Substitutions in a minibinder directed at an AsnC-type protein

The target is an HTH asnC-type domain-containing protein from Methylobacterium variabile. Its binding site consists of a helix, a connecting loop and a neighboring strand.

The target sequence is: MKLTNLDGRIIKLLSEDSRMPALRIAELLGEPESTVRGRINRLVEAKVIEFVAQTNPIEMGFSTWVMIGLKVVLADLSTIVAELEALDEVYFVAMTTGGYDVMFNAVFENNTELHRFIVEKLGAIDGIRETNTFHYLAVPKRKIAFLPISDHDKATERKRGTQA

The starting binder, 65 residues long, is: SIDVRNMSPEEFLEFLEQLFNQLLREAEEAAEEDAAARSEGGRRARRRRIRAPLRRFFDEWEAAH

Predicted starting complex, target first:
Amino acid sequence: MKLTNLDGRIIKLLSEDSRMPALRIAELLGEPESTVRGRINRLVEAKVIEFVAQTNPIEMGFSTWVMIGLKVVLADLSTIVAELEALDEVYFVAMTTGGYDVMFNAVFENNTELHRFIVEKLGAIDGIRETNTFHYLAVPKRKIAFLPISDHDKATERKRGTQA
Amino acid sequence: SIDVRNMSPEEFLEFLEQLFNQLLREAEEAAEEDAAARSEGGRRARRRRIRAPLRRFFDEWEAAH
């Protein structure tokens, strides 16, 4: 789907307040409400945006929050990813380049539950060669609402081109 | 021998991860030397060799806490 300038402005407002009514968005942008509603519907249908409640694990009582990096036997990669996807404690799984083959994020009520997870879940997965756990000390930014890529930096450079 | 009963949760986590990585390295070395280790029976034996020490220390630590 090709995004318009209007789409980007709608997405920006929704990233700040996902419950903002289409009428209010239309008023702020100087557009007809039906046009804004139509663009939002298309954005949802195309899976460009998704409306979900984002929760705060700390406030829900998950006191242990980690990212775990794995080195794996390459032949087992797809199976390992599938096994991780099935674990309730795991909410994000990525295959990566660099020093790890898989990185995933998980939350636990406390460190004892993380110990149990290592013993019972990770210990049961074939093909893991190495694991490294990173405890989040703080997560000051969790925003995943991305704005469309634009020529904004190039336009800024043209305005500032005499300062290079 | 290491006595895990007096470890804090943080100390025990570090111990557990180090032990896990040691067991993973040992299992990889064994598999490189024995093609039978790649069979289903060998994979089940590998899982047991890794999980059993982890579970034993975890149970010991948990009982003390």

On the target, the site runs along the helix from N111 to A124, through the loop around D126, and down the strand from R129 to H135. The binder's first helix lies against the target's helix and strand, while its second meets the helix and loop. Every substitution is in the binder, and every residue numbered above 65 belongs to the target. All structures here are predicted, and the binding outcomes are computed from their interfaces rather than measured.

Trial 1 introduces L13->H, R46->Q and H65->Q, and the variant is predicted to bind more tightly than the starting design. In the first helix, H13 keeps the leucine's contacts with target L114 and H115 but meets T133 instead of H135. A polar ring may suit these partly polar surroundings. Q46 gives up a hydrogen bond to the I128 backbone, and position 65 makes no steady contact either way. The gain cannot be assigned to one substitution, and all three are carried forward.

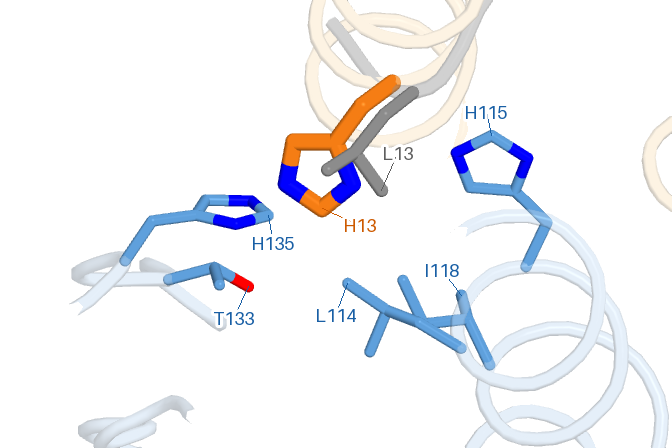
L13->H beside target L114, H115, I118, T133 and H135, with the old side chain gray, the new one orange and target residues blue. Each close-up shows one of several predicted models, with close polar atoms joined by dashes; the text follows the consensus of the predictions, so the two can differ.

Trial 2 makes R47->W and L54->F in the second helix. Affinity is expected to fall sharply, and the best design so far stands. R47 lies against target A124 and forms a salt bridge with D126, while L54 touches V119. Tryptophan cannot supply the charge, and phenylalanine may crowd the valine, but the variant has no reliable modelled position in which to check either idea.

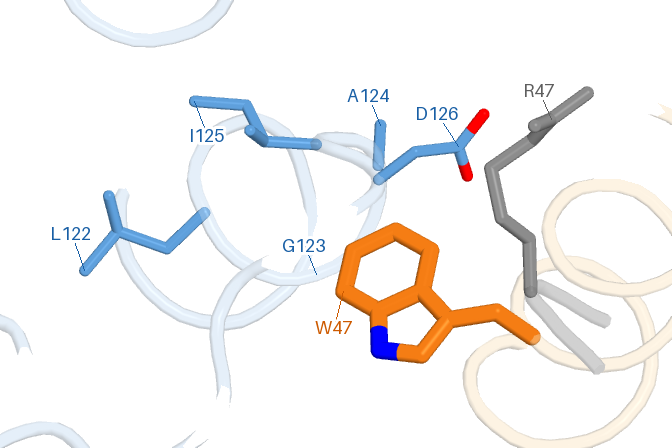
R47->W overlaid on the earlier pose, near target L122 to D126.

Trial 3, with L16->E and R55->Y, is predicted to bind far more weakly and is set aside. L16 normally nestles among target H115, I118 and V119, a largely nonpolar patch where burying a carboxylate would probably be costly. Tyrosine also removes the charge that pairs R55 with E120. The complex is too uncertain to reveal new contacts.

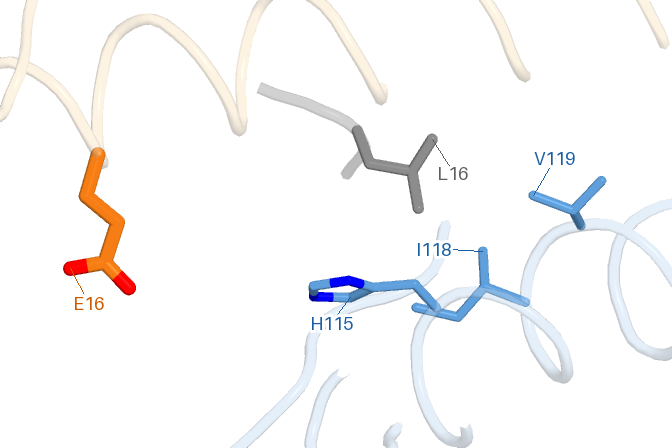
L16->E overlaid on the earlier pose, with target H115, I118 and V119.

Trial 4 combines F12->L, R43->L and R47->Y, which are expected to reduce affinity greatly and are not kept. F12 rests on target H115, R43 grazes D126, and R47 makes the salt bridge to it. No dependable pose emerges. Stripping positive charge from beside the acidic loop is a plausible cause, as is losing the ring at position 12.

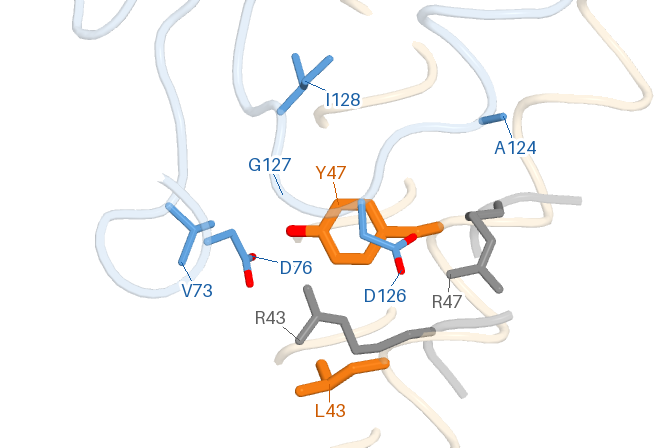
R47->Y and R43->L overlaid on the earlier pose, near target V73, D76, A124 and D126 to I128.

In trial 5, E17->S and E62->Q give a variant predicted to bind more weakly, so neither is adopted. E17 reaches the target strand and hydrogen-bonds to both the backbone and side chain of T133. The shorter serine loses steady contact altogether. In the second helix, neutral Q62 only brushes T112 and R116, where E62 forms a salt bridge with the arginine. Reach probably matters at one position and charge at the other.

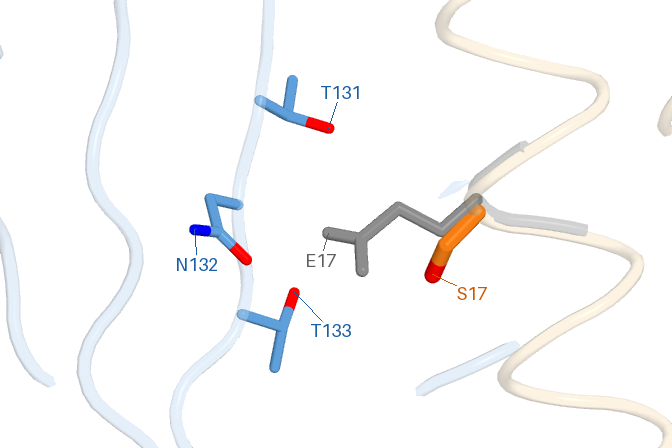
E17->S beside target T131, N132 and T133.

Trial 6 pairs H13->L with E62->R. Much weaker binding is predicted, and the pair is dropped. The binder cannot be placed with confidence. Because the starting design accommodates L13, suspicion falls mainly on R62, which replaces the acidic partner of target R116 with a like charge.

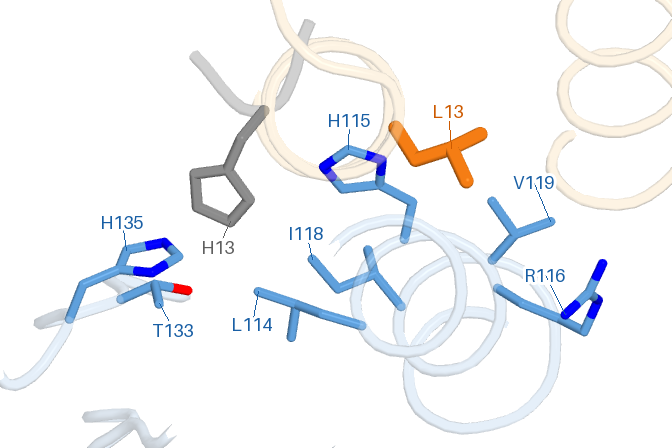
H13->L overlaid on the earlier pose, with target L114 to R116, I118, V119, T133 and H135.

Trial 7 applies H13->L, F20->Y and Q65->H, a combination expected to reduce affinity. Y20 keeps the phenylalanine's contacts with target I118, L122, G123 and T131 and adds a hydrogen bond to the L122 backbone. However, L13 trades T133 for H135, binder N21 loses touch with E130, and E62 with T112. An added hydrogen bond does not guarantee a better interface. With two earlier substitutions also reversed, the tyrosine's own effect is unclear, and the best design so far is unchanged.

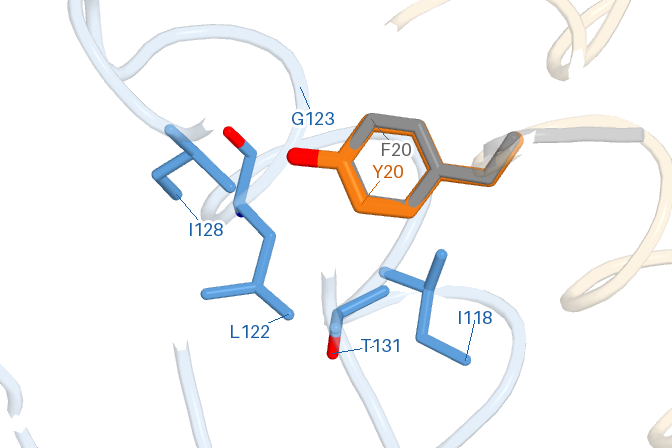
F20->Y among target I118, L122, G123, I128 and T131.

Trial 8 brings together F20->R, N21->Y and F58->W. The variant is predicted to bind much more weakly and goes no further. F20 sits between the target's helix and strand, N21 hydrogen-bonds to the T131 backbone, and F58 covers T112, H115, R116 and V119. Charge in a nonpolar recess or extra bulk at the other positions could explain the result, though no trustworthy pose is available to tell.

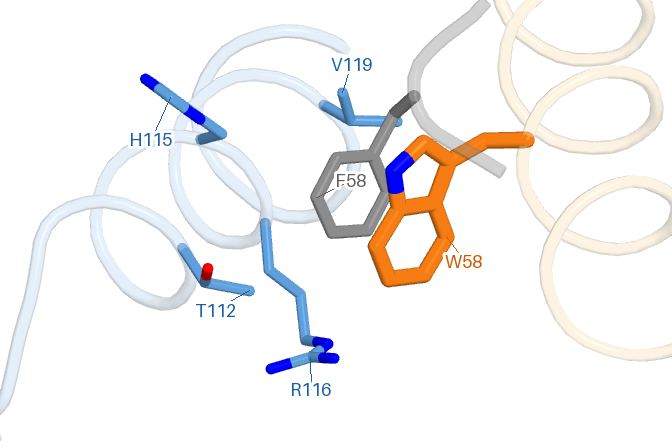
F58->W overlaid on the earlier pose, with target T112, H115, R116 and V119.

Trial 9 makes E28->A and P53->T, and these are expected to enhance affinity. The contacts do not explain why: A28 merely skims target R129, which E28 touches more fully, position 53 makes no steady contact, and binder R47 loses A124. Alanine favors helices and proline disrupts them, so the benefit may lie within the binder's own fold. Both substitutions join the best design so far.

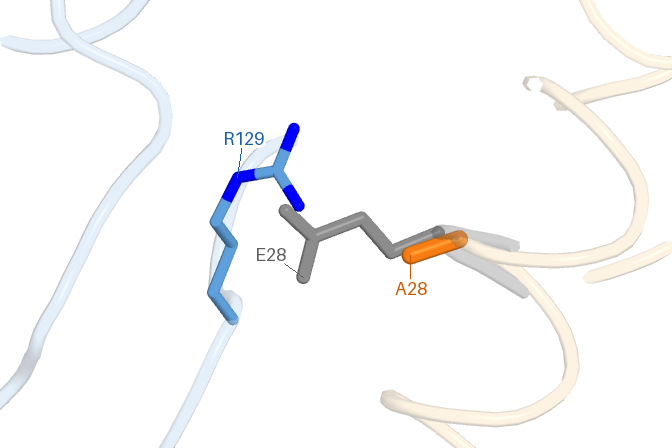
E28->A beside target R129.

With P9->R and L24->A, trial 10 is predicted to bind far more weakly and is discarded. P9 rests against target N111, whereas R9 makes only glancing contact with N111 and H115. L24 touches I128 and R129, but alanine keeps only R129. Binder F20 now meets I128 and leaves I118 and G123, suggesting that the leucine helps keep the neighboring ring seated.

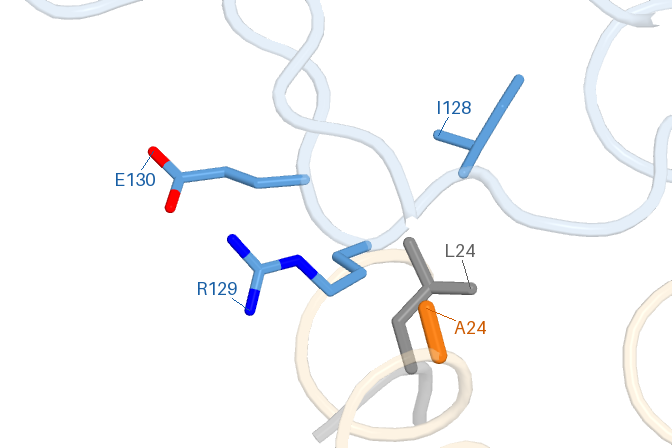
L24->A beside target I128, R129 and E130.

Trial 11 changes the second helix with L54->M, R55->T and F58->N. A large reduction in affinity is expected, and none is retained. M54 still touches target V119, but T55 loses the salt bridge to E120 and scarcely reaches V119. The small, polar N58 makes only faint contact with the surface that phenylalanine covers, and binder W61 loses T112. Positions 55 and 58 are the likelier sources of the decline.

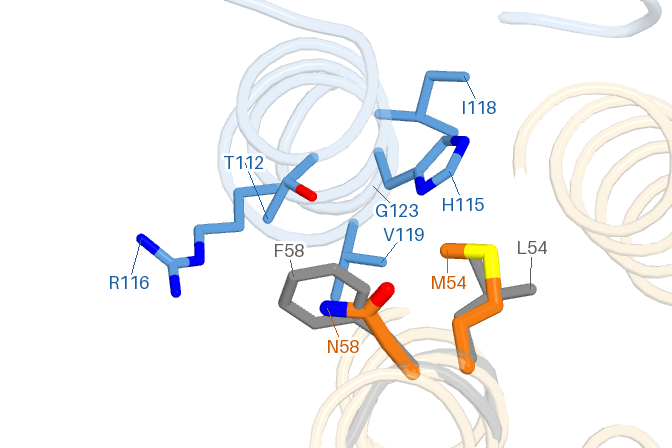
F58->N and L54->M near target T112, H115, R116, I118, V119 and G123.

Trial 12 tests L16->V and N21->S, and predicted binding is again much weaker, leaving the best design so far in place. Valine may fall short of the target patch formed by H115, I118 and V119, and serine may miss the T131 backbone that asparagine bonds to. These remain inferences, since the modelled arrangement is unreliable.

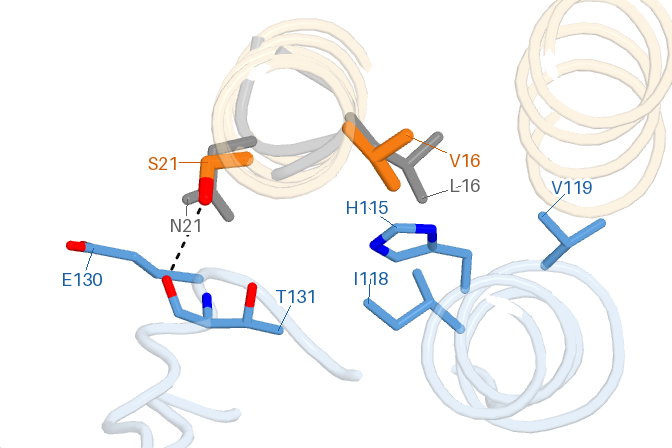
L16->V and N21->S overlaid on the earlier pose, with target H115, I118, V119, E130 and T131.

In trial 13, F20->V and E62->Y are expected to reduce affinity severely and are left behind. Valine is nonpolar but probably too small to span target I118, L122, G123 and T131 as F20 does. Tyrosine lacks the charge that pairs E62 with R116. The prediction settles on no convincing pose.

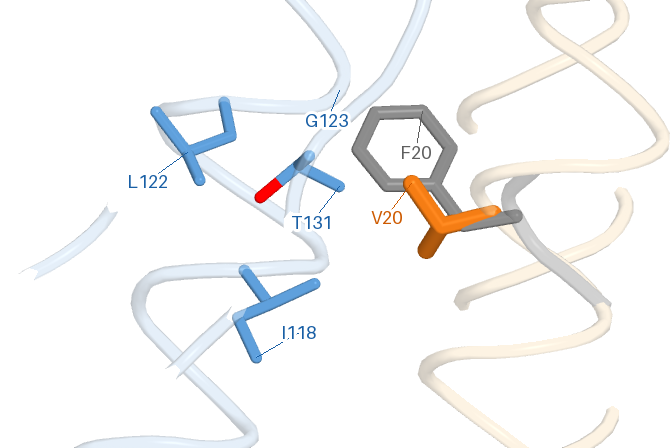
F20->V overlaid on the earlier pose, with target I118, L122, G123 and T131.

Trial 14 introduces P9->Q, F58->W and E62->Q. This variant is predicted to bind far more weakly and is not taken up. Q9 preserves the contact with target N111. W58 keeps T112 and H115 but loses R116 and V119, so a larger ring does not necessarily cover more of the site. Q62 again forfeits the R116 salt bridge, and binder W61 loses T112.

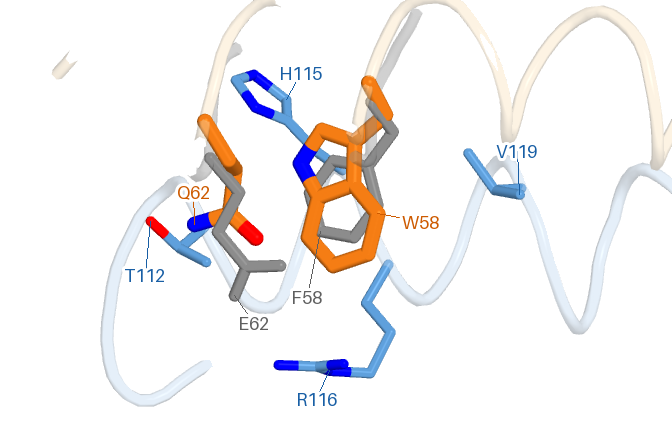
F58->W and E62->Q near target T112, H115, R116 and V119.

Trial 15 makes F12->D and R55->N, which are expected to reduce affinity steeply and are dropped. Aspartate removes the aromatic surface that meets target H115, while asparagine lacks the length and charge with which R55 crosses V119 to pair with E120. Where this variant would sit is uncertain.

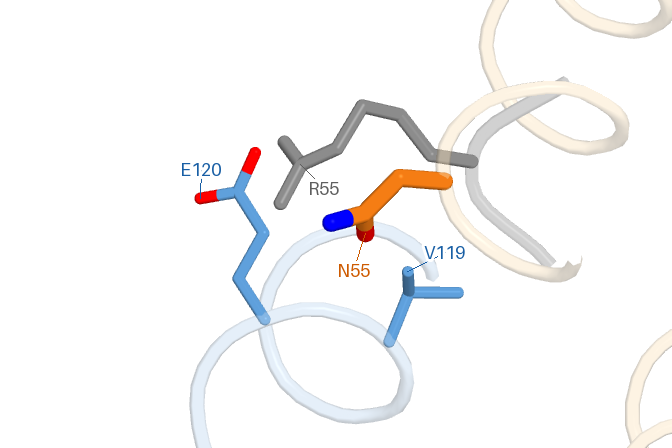
R55->N overlaid on the earlier pose, with target V119 and E120.

For trial 16, L16->V and R47->F, the prediction is far weaker binding, and the best design so far stays. The substitutions shorten the side chain facing target I118 and V119 and remove the charge paired with D126. Like the other variants with an aromatic residue at 47, this one cannot be positioned reliably, although each carries additional changes.

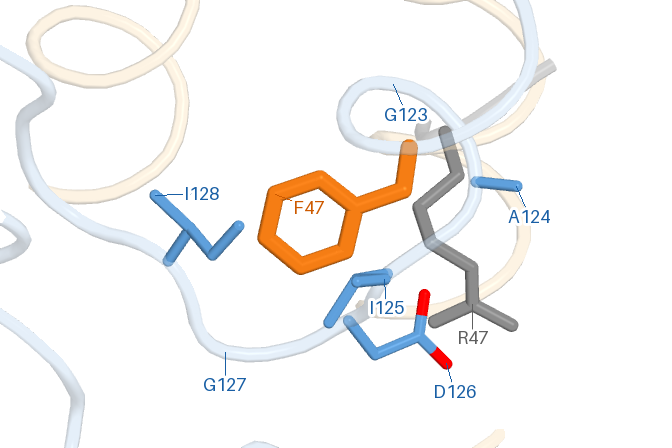
R47->F overlaid on the earlier pose, near target G123 to I128.

Trial 17 makes A35->P in the binder's loop and D59->E in its second helix. The variant is predicted to bind more tightly, and both substitutions are carried forward. Neither position contacts the target steadily before or after, so contacts offer no explanation. Proline may stiffen the loop, and glutamate generally suits a helix better than aspartate.

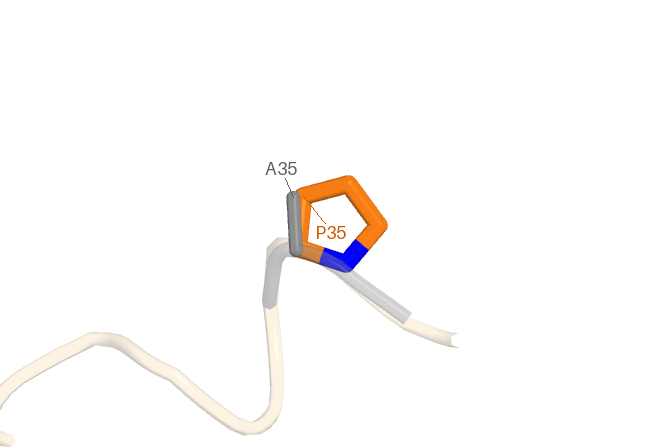
A35->P, with no target residue close enough to be drawn.

Trial 18 combines E10->D, L16->V and L24->M. These are expected to reduce affinity greatly and are not kept. Position 10 only grazes target N111 in either form. V16 loses H115 and V119 and hardly reaches I118, supporting the idea that valine is too short. M24 keeps R129 but loses I128, and binder F20 exchanges I118 and G123 for I128, just as in the variant with A24.

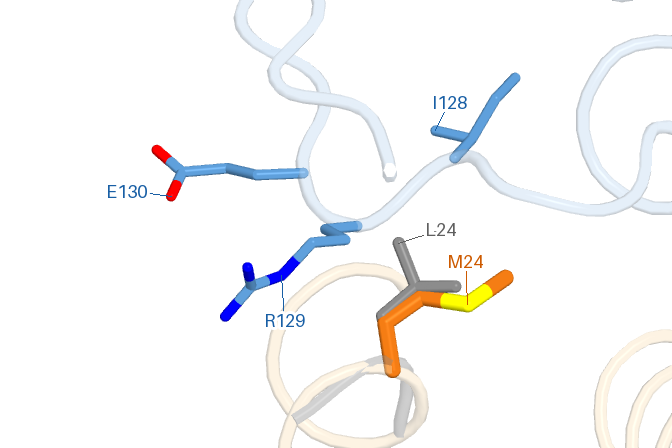
L24->M beside target I128, R129 and E130.

The best design overall is that of trial 17, carrying L13->H, E28->A, A35->P, R46->Q, P53->T, D59->E and H65->Q. It is predicted to bind far more tightly than the starting design. In its confidently modelled interface, H13 also hydrogen-bonds to target T133.

Its sequence is: SIDVRNMSPEEFHEFLEQLFNQLLREAAEAAEEDPAARSEGGRRAQRRRIRATLRRFFEEWEAAQ

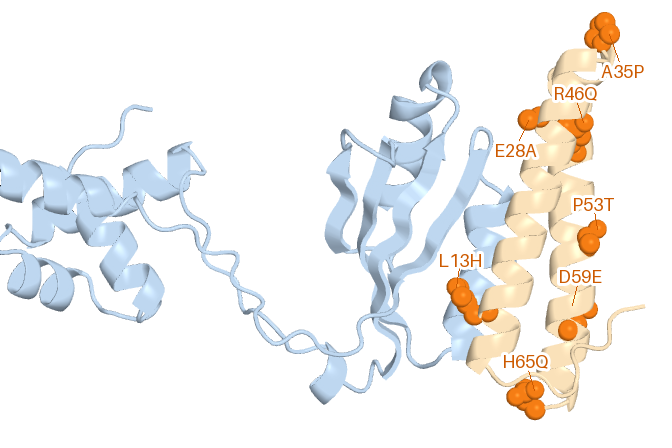
The final complex, with the target pale blue, the binder pale orange and side chains that differ from the start as orange spheres.

For this target, the predictions favor a well-fitted nonpolar center. Binder L16 and F20 cover the area around target I118, L24 reaches I128, and L54 and F58 meet V119, with F12, F58 and W61 gathered around H115. Along the target strand, they favor polar side chains able to hydrogen-bond: H13 and E17 to T133, and N21 to the T131 backbone. At the rim they favor complementary charges, with R43 and R47 facing target D126, R55 facing E120, and E62 facing R116.

The predictions disfavor smaller or charged residues at binder positions 12, 16 and 20, alanine or methionine at 24, asparagine or tryptophan at 58, shorter side chains at 17 and 21, and loss of the charges at 47, 55 and 62. Because substitutions come in groups, these preferences are inferred rather than isolated. The favorable variants preserve the central contacts and mostly alter positions with little or no target contact, where support for the binder's own shape may improve predicted affinity.